Client: What surface does this minibinder cover on its target, an AbrB/MazE/SpoVT family DNA-binding domain-containing protein from a Nitrososphaerota archaeon?

Target: MTNEVLLETTVLSRGERTTVPQRVKELLKLRSTPGKLTKLLWTQEGDEIVVTRGTPQSSFMKTLLSSDGTAAVPKHVREALKLKWTPDKAERILWIQKGNKIIVARYTEVESHILA

Starting binder: VSKEELRYTLQMIHYAFDIMNIMRKLLASGGGGGSKRLRRRIRRIYRRADRIANRLLQEFLRLLQQQ

The predicted pose of the binder on its target:
Amino acid sequence: MTNEVLLETTVLSRGERTTVPQRVKELLKLRSTPGKLTKLLWTQEGDEIVVTRGTPQSSFMKTLLSSDGTAAVPKHVREALKLKWTPDKAERILWIQKGNKIIVARYTEVESHILA
Amino acid sequence: VSKEELRYTLQMIHYAFDIMNIMRKLLASGGGGGSKRLRRRIRRIYRRADRIANRLLQEFLRLLQQQ
């Protein structure tokens, strides 16, 4: 059984952006370097969305890590996780360390039904 | 960890979400009557509820993994 640790949760904000947790930035060695763009690579591995550091050679979907610590959540990720921004509901993103990978998932109220 | 502790923790998370929803709706409706000071206070309450929810979610999921 692979160890899974919830690192932090963040909210999908207006403009389909979310904060990248500080702990995720540390684990992925993401730094703002003057004159260099820092990108996140969002890939689907089976049913999981894995986030890694983007490289200049990556042709896969990347989003820029902004200086304020936020990044756009790509459309393929939003579709896979069924994340939608609405003024009525703040979708919450779980950032999970699974072994040496960083995974993102959507929080759902299904857990409350299981407990009830 | 007992099922009752898990249920209580989830209840606290949902209370924090309710506070966040109320604050967000207040800001969307022009809450604070145009006052920057009052809007700042509303945002502060929102951010605190968000931090509480985040900590409770981390604890809740940790406890679920112990089941």
């Amino acid at each position: 059984m692979t160890n899974e640790v919830l690192l932090e949760t963040t909210v999908l904000s207006r403009g389909e952006r979310t904060t990248v947790p500080q702990r995720v930035k540390e684990l992925l060695k993401l730094r703002s370097t003057p004159g260099k763009l820092t990108k996140l690579l969002w890939t689907q591995e089976g049913d999981e969305i894995v986030v890694t550091r983007g490289t200049p050679q990556s042709s896969f979907m990347k989003t820029l890590l902004s200086s304020d610590g936020t990044a756009a959540v790509p459309k393929h990720v939003r579709e896979a996780l069924k994340l939608k921004w609405t003024p009525d509901k703040a979708e919450r993103i779980l950032w999970i360390q699974k072994g040496n990978k960083i995974i993102v998932a959507r929080y759902t109220e299904v857990e409350s039904h299981i407990l009830a | 960890v007992s099922k009752e502790e898990l249920r209580y923790t989830l209840q606290m998370i949902h209370y924090a979400f309710d506070i966040m929803n109320i604050m967000r709706k207040l800001l969307a409706s022009g809450g604070g009557g145009g006052s920057k000071r009052l809007r700042r206070r509303i945002r502060r309450i929102y951010r605190r509820a968000d931090r509480i929810a985040n900590r409770l979610l981390q604890e809740f999921l940790r406890l679920l993994q112990q089941q």

Consultant: The site spans strands, loops and a short helical stretch. All structures and binding outcomes here are computed, not measured.

Client: How is binding affected by glutamate in place of the binder's Arg24?

Consultant: Negatively, in the prediction. This reverses a charge in the first helix, but neither version has a reliable placement on the target, so contacts can't explain it. The start remains the working design.

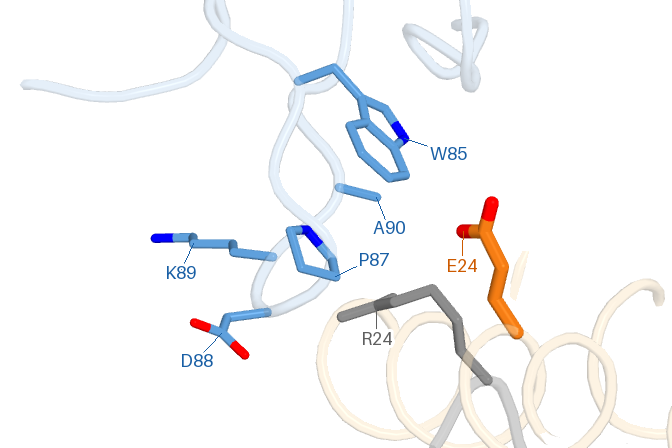
Glutamate in place of Arg24, with target Trp85 through Ala90; old side chains are gray, new ones orange and target residues blue. Throughout, dashed lines are the polar contacts of just the one model drawn; the discussion ignores those that don't recur across predictions.

Client: Does alanine in place of Leu6 compromise recognition?

Consultant: No, predicted recognition is about the same. Trimming this first-helix side chain leaves the binder's placement unsettled, and the change isn't kept.

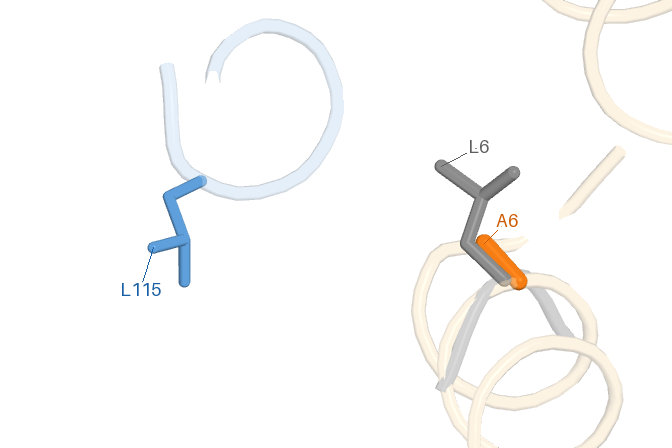
Alanine in place of Leu6, with target Leu115.

Client: Would valine in place of Lys3, tyrosine in place of Asn54 and asparagine in place of Gln65 disrupt binding?

Consultant: Yes, modelled binding is disrupted. The changes span both helices, and none can be blamed individually.

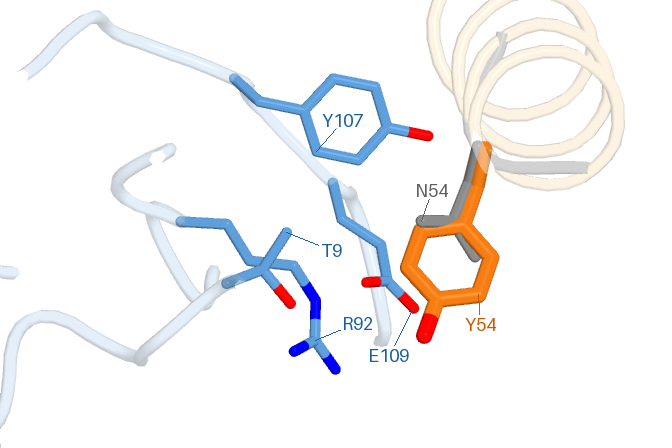
Tyrosine in place of Asn54, the old binder overlaid on the new pose, with target Thr9, Arg92 and Tyr107.

Client: Is a variant with aspartate, methionine and phenylalanine in place of Leu6, Leu57 and Leu64, respectively, better than the working design?

Consultant: No, it's predicted to be poorer. The first helix gains a charge and the second has two hydrophobic side chains reshaped, but no dependable contacts show which matters.

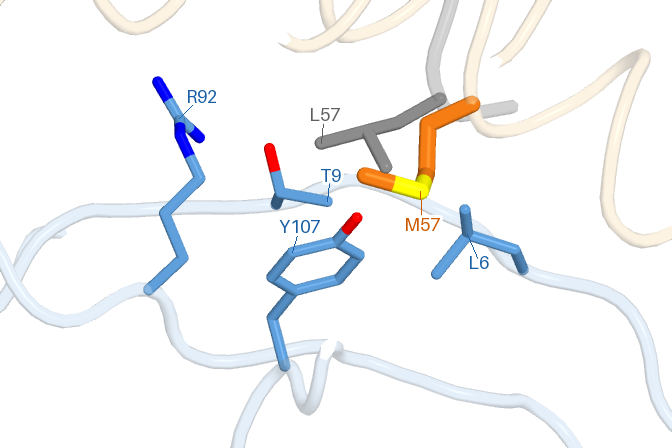
Methionine in place of Leu57, with target Leu6, Thr9 and Tyr107.

Client: How is binding affected by glutamine in place of Leu10, valine in place of Phe17 and aspartate in place of Asn54?

Consultant: Negatively, as computed. Losing hydrophobic bulk from the first helix or adding charge to the second could be responsible.

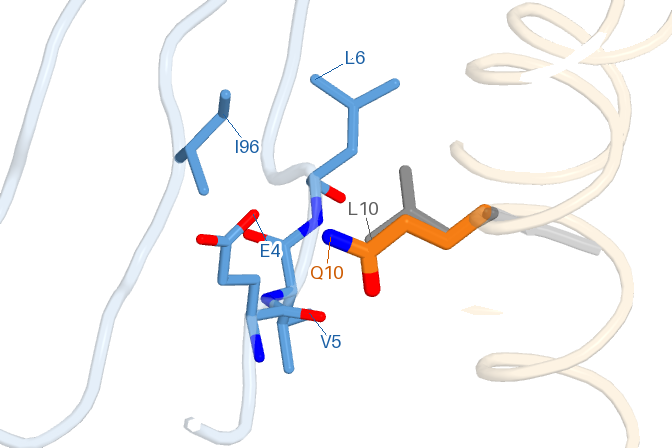
Glutamine in place of Leu10, the old binder overlaid on the new pose, with target Glu4, Val5 and Leu6.

Client: Does asparagine in place of Leu57 compromise recognition?

Consultant: Yes, recognition is expected to suffer. Asparagine is polar and less suited to helices, so it might unsettle the second helix, though the contacts remain uncertain.

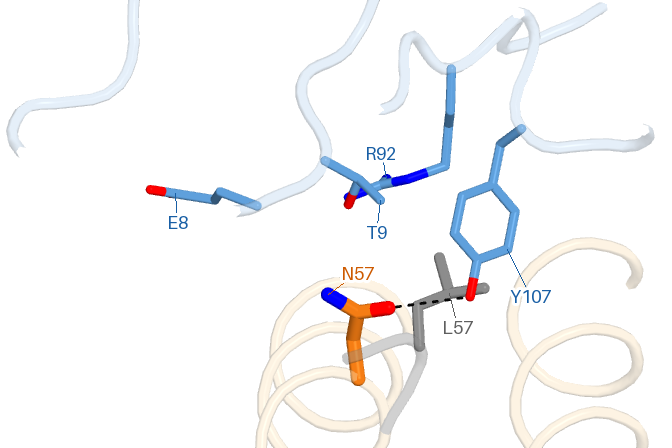
Asparagine in place of Leu57, with target Thr9, Arg92 and Tyr107.

Client: Would asparagine in place of Arg7, isoleucine in place of Leu61 and lysine in place of Leu64 disrupt binding?

Consultant: No, predicted binding looks undisturbed. The binder still finds no definite position, and these changes aren't adopted.

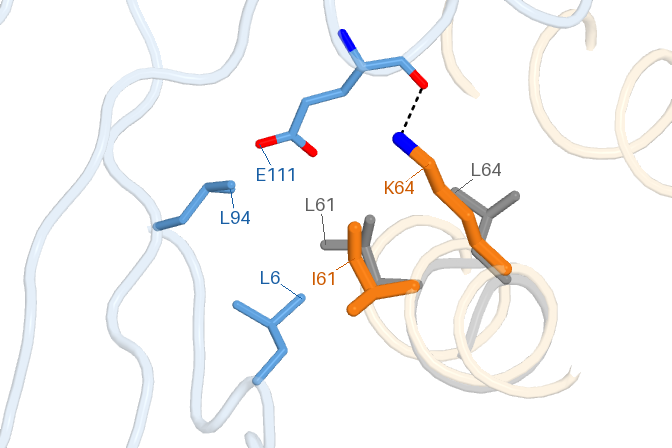
Isoleucine and lysine in place of Leu61 and Leu64, with target Leu6, Leu94 and Glu111.

Client: Do leucine in place of Lys3 and isoleucine in place of Phe60 make a better binder?

Consultant: No, a poorer one, by prediction. The first helix loses a charge and the second an aromatic ring, but the structure is too uncertain to supply a reason.

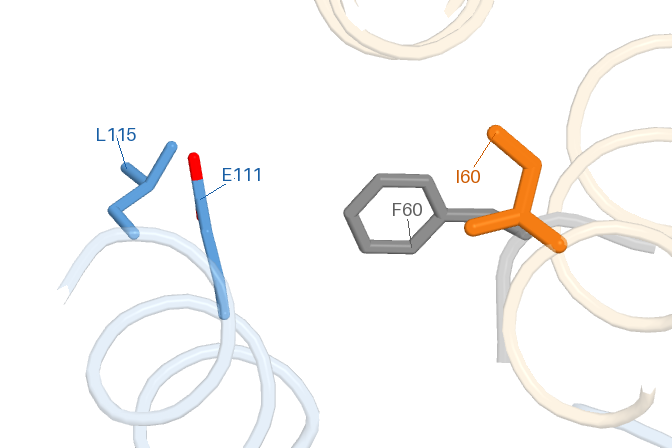
Isoleucine in place of Phe60, with target Glu111 and Leu115.

Client: How is binding affected by tyrosines in place of Leu10 and Leu57, plus histidine in place of Arg24?

Consultant: Negatively, as modelled. Each change introduces a ring, with no trustworthy contacts to interpret. The working design is still the start.

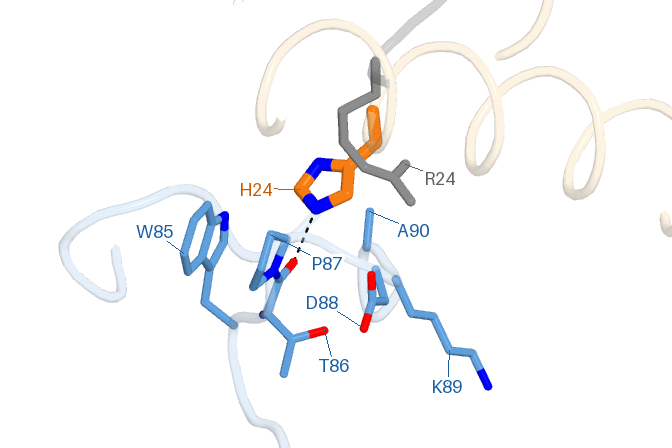
Histidine in place of Arg24, with target Trp85 through Ala90.

Client: Do aspartate in place of Asn21, arginine in place of Lys25 and phenylalanine in place of Leu61 compromise recognition?

Consultant: No, predicted recognition improves greatly, and this becomes the working design. The binder now has a definite placement, with Phe61 in its second helix resting against the target's strand residues Leu6 and Leu94. A broad ring plausibly suits that hydrophobic patch. The binder's Asp21 and Arg25 make no consistent target contact, but the gain belongs to the three changes together.

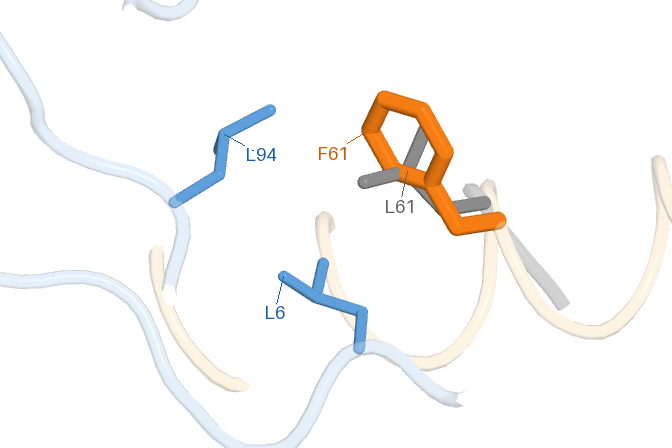
Phenylalanine in place of Leu61, with target Leu6 and Leu94.

Client: Would asparagines in place of His14 and Gln65, plus isoleucine in place of Phe61, disrupt binding?

Consultant: Yes, computed binding weakens. Position 14 goes from grazing target Glu109 to packing and hydrogen bonding with Tyr107, while 65 keeps its bond to the target's Glu4 backbone. Position 61 trades target Leu94 for Glu4, binder Leu57 leaves target Thr9, and the salt bridge to target Arg92 passes from binder Asp50 to Asp21. The new contacts apparently don't offset the losses.

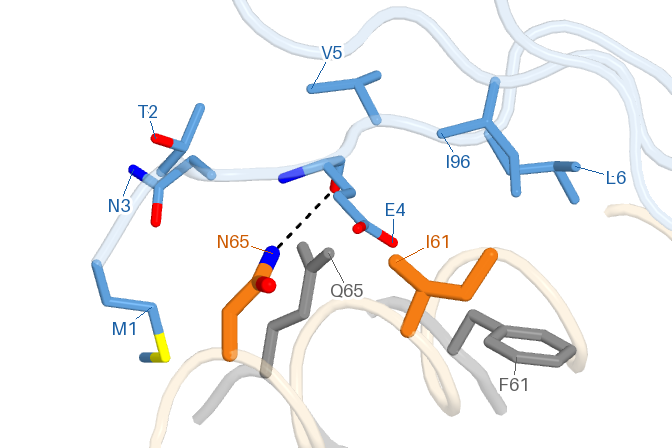
Isoleucine and asparagine in place of Phe61 and Gln65, with target Glu4 and Leu6.

Client: Do methionine in place of Arg7 and glutamate in place of Asp50 improve on the working design?

Consultant: No, the variant is predicted to bind more poorly, and its placement becomes uncertain. Binder Arg7 only brushes target Leu115 and Ala116, whereas Asp50 forms a salt bridge with target Arg92. Longer glutamate may fit that pairing badly, though either change could be responsible.

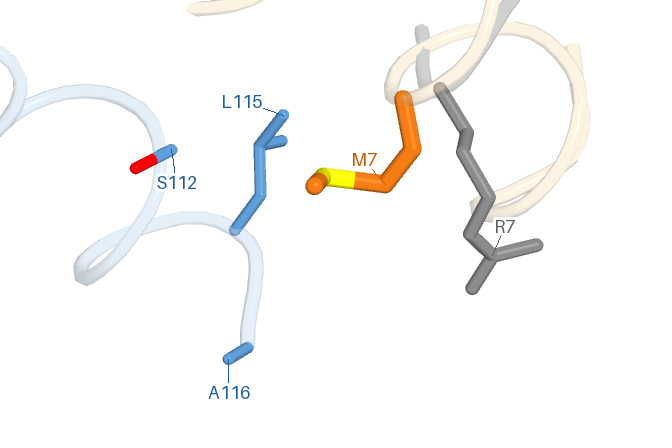
Methionine in place of Arg7, with target Ser112, Leu115 and Ala116.

Client: How is binding affected by methionine in place of Phe61?

Consultant: Negatively, in the prediction. Methionine still touches target Leu6 but loses Leu94. Elsewhere, binder Met20 meets target Arg92 and binder Gln58 bonds to the target's Leu7 backbone, seemingly without compensating. This lone change suggests that a rigid ring fits the patch better than a flexible chain.

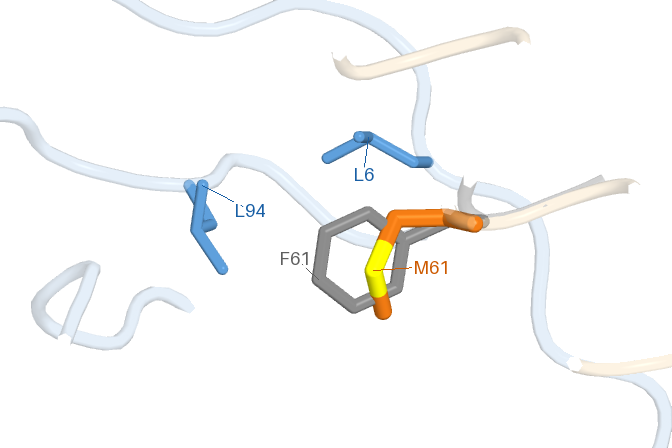
Methionine in place of Phe61, with target Leu6 and Leu94.

Client: Do tyrosine in place of Leu10 and methionine in place of Asn54 compromise recognition?

Consultant: Yes, modelled recognition suffers severely, leaving no reliable placement. In the working design, Leu10 lies against target Leu115, and Asn54 hydrogen bonds to target Thr9 through both its backbone and side chain. Methionine can't reproduce those bonds and tyrosine may crowd its site, but their effects can't be separated.

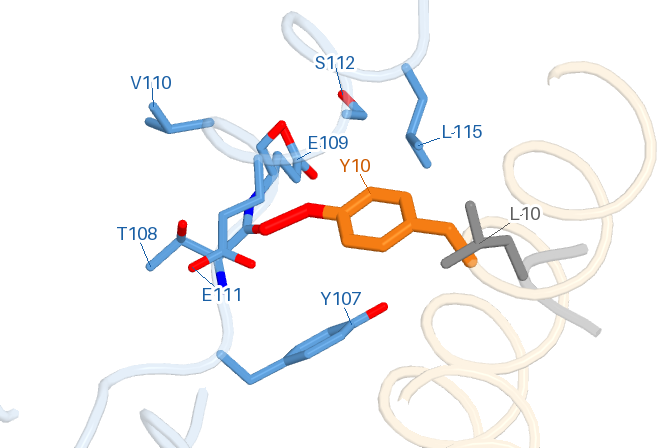
Tyrosine in place of Leu10, with target Tyr107, Val110 and Leu115.

Client: Would arginine in place of Phe17 and leucine in place of Phe61 disrupt binding?

Consultant: Yes, predicted binding falls sharply, and the binder no longer settles. Its Phe17 sits against target Arg92 and Tyr107, where another arginine might be repelled. Leucine also removes the ring covering target Leu6 and Leu94, so both changes may contribute.

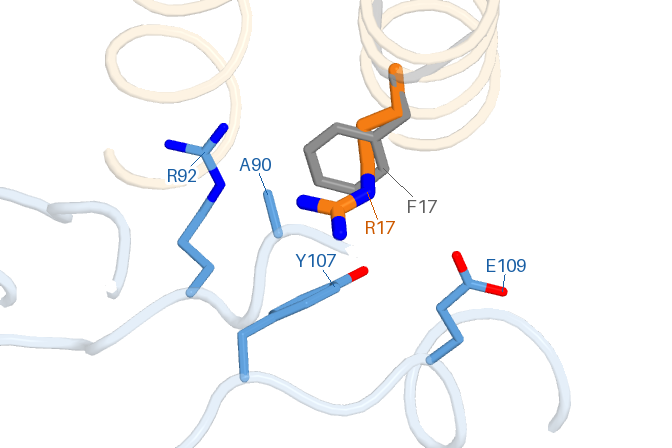
Arginine in place of Phe17, the variant overlaid on the earlier pose, with target Arg92 and Tyr107.

Client: Do tryptophan in place of Arg24 and asparagine in place of Ala28 make a better binder?

Consultant: Yes, it's predicted to be better, and both changes join the working design. Binder Arg24 touches only target Ala90. Tryptophan spreads across target Val11, Trp85, Pro87, Lys89 and Ala90 and hydrogen bonds to the Thr86 backbone, so its large ring seems to suit this loop. Where alanine has no lasting contact, binder Asn28 bonds to target Arg14 and meets Trp85 and Pro87. Binder Asp21 and Arg25 now touch the loop too.

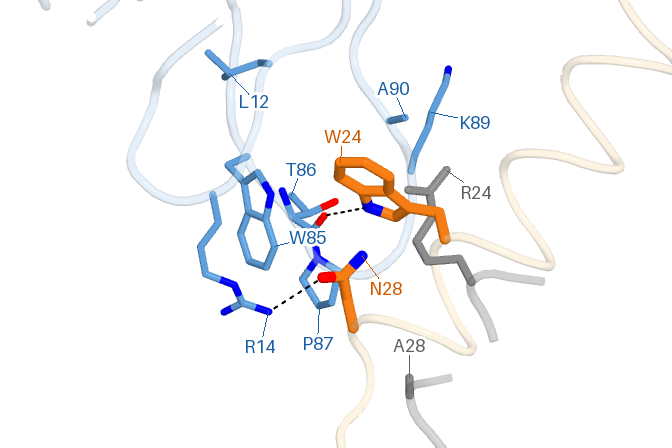
Tryptophan and asparagine in place of Arg24 and Ala28, with target Arg14, Trp85 and Pro87.

Client: How is binding affected by valine in place of Ile13?

Consultant: Positively, as computed, so it's kept. Neither side chain steadily contacts the target from this first-helix position. Neighbouring binder His14 gains packing against target Tyr107 and loses a hydrogen bond to Glu111. The effect may be indirect; the contacts don't clearly explain it.

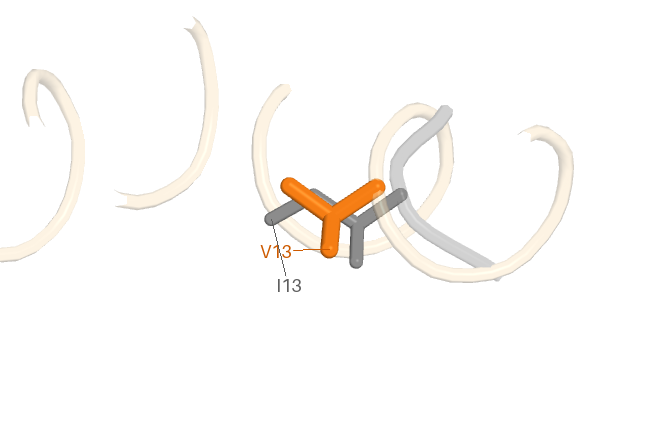
Valine in place of Ile13, with no target residue close enough to draw.

Client: Which design comes out best overall?

Consultant: The one carrying Val13, Asp21, Trp24, Arg25, Asn28 and Phe61, predicted to bind far better than the start: VSKEELRYTLQMVHYAFDIMDIMWRLLNSGGGGGSKRLRRRIRRIYRRADRIANRLLQEFFRLLQQQ

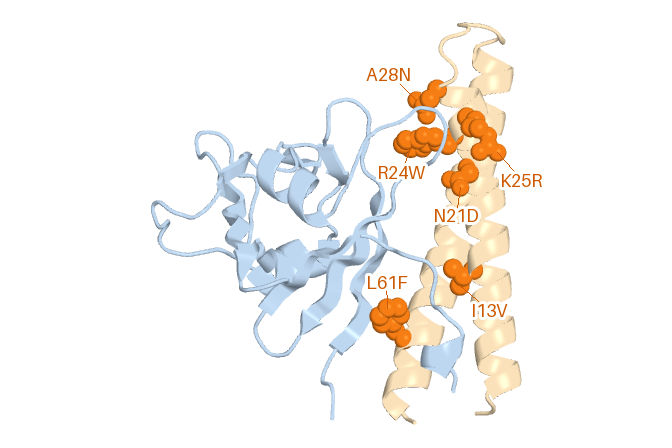
The final complex, with the target pale blue, the binder pale orange and side chains differing from the start as orange spheres.

Client: What does this target want from a binder?

Consultant: The predictions favor aromatic anchors: binder Trp24 on the target loop from Trp85 to Ala90, Phe17 against target Arg92 and Tyr107, and Phe61 on target Leu6. The binder's hydrophobic Leu6, Leu10, Phe60 and Leu64 cover target Val110, Ile114 and Leu115.

Around these, they favor polar partners: binder Asn54 for target Thr9, Asn28 for Arg14, His14 for Tyr107, Gln58 for the Leu7 backbone and acidic Asp21 for Arg92. Valine is preferred to isoleucine at binder position 13.

They argue against giving up the ring at binder position 61. Arginine at 17, tyrosine at 10 and methionine at 54 also look worth avoiding, although that evidence comes only from combined changes.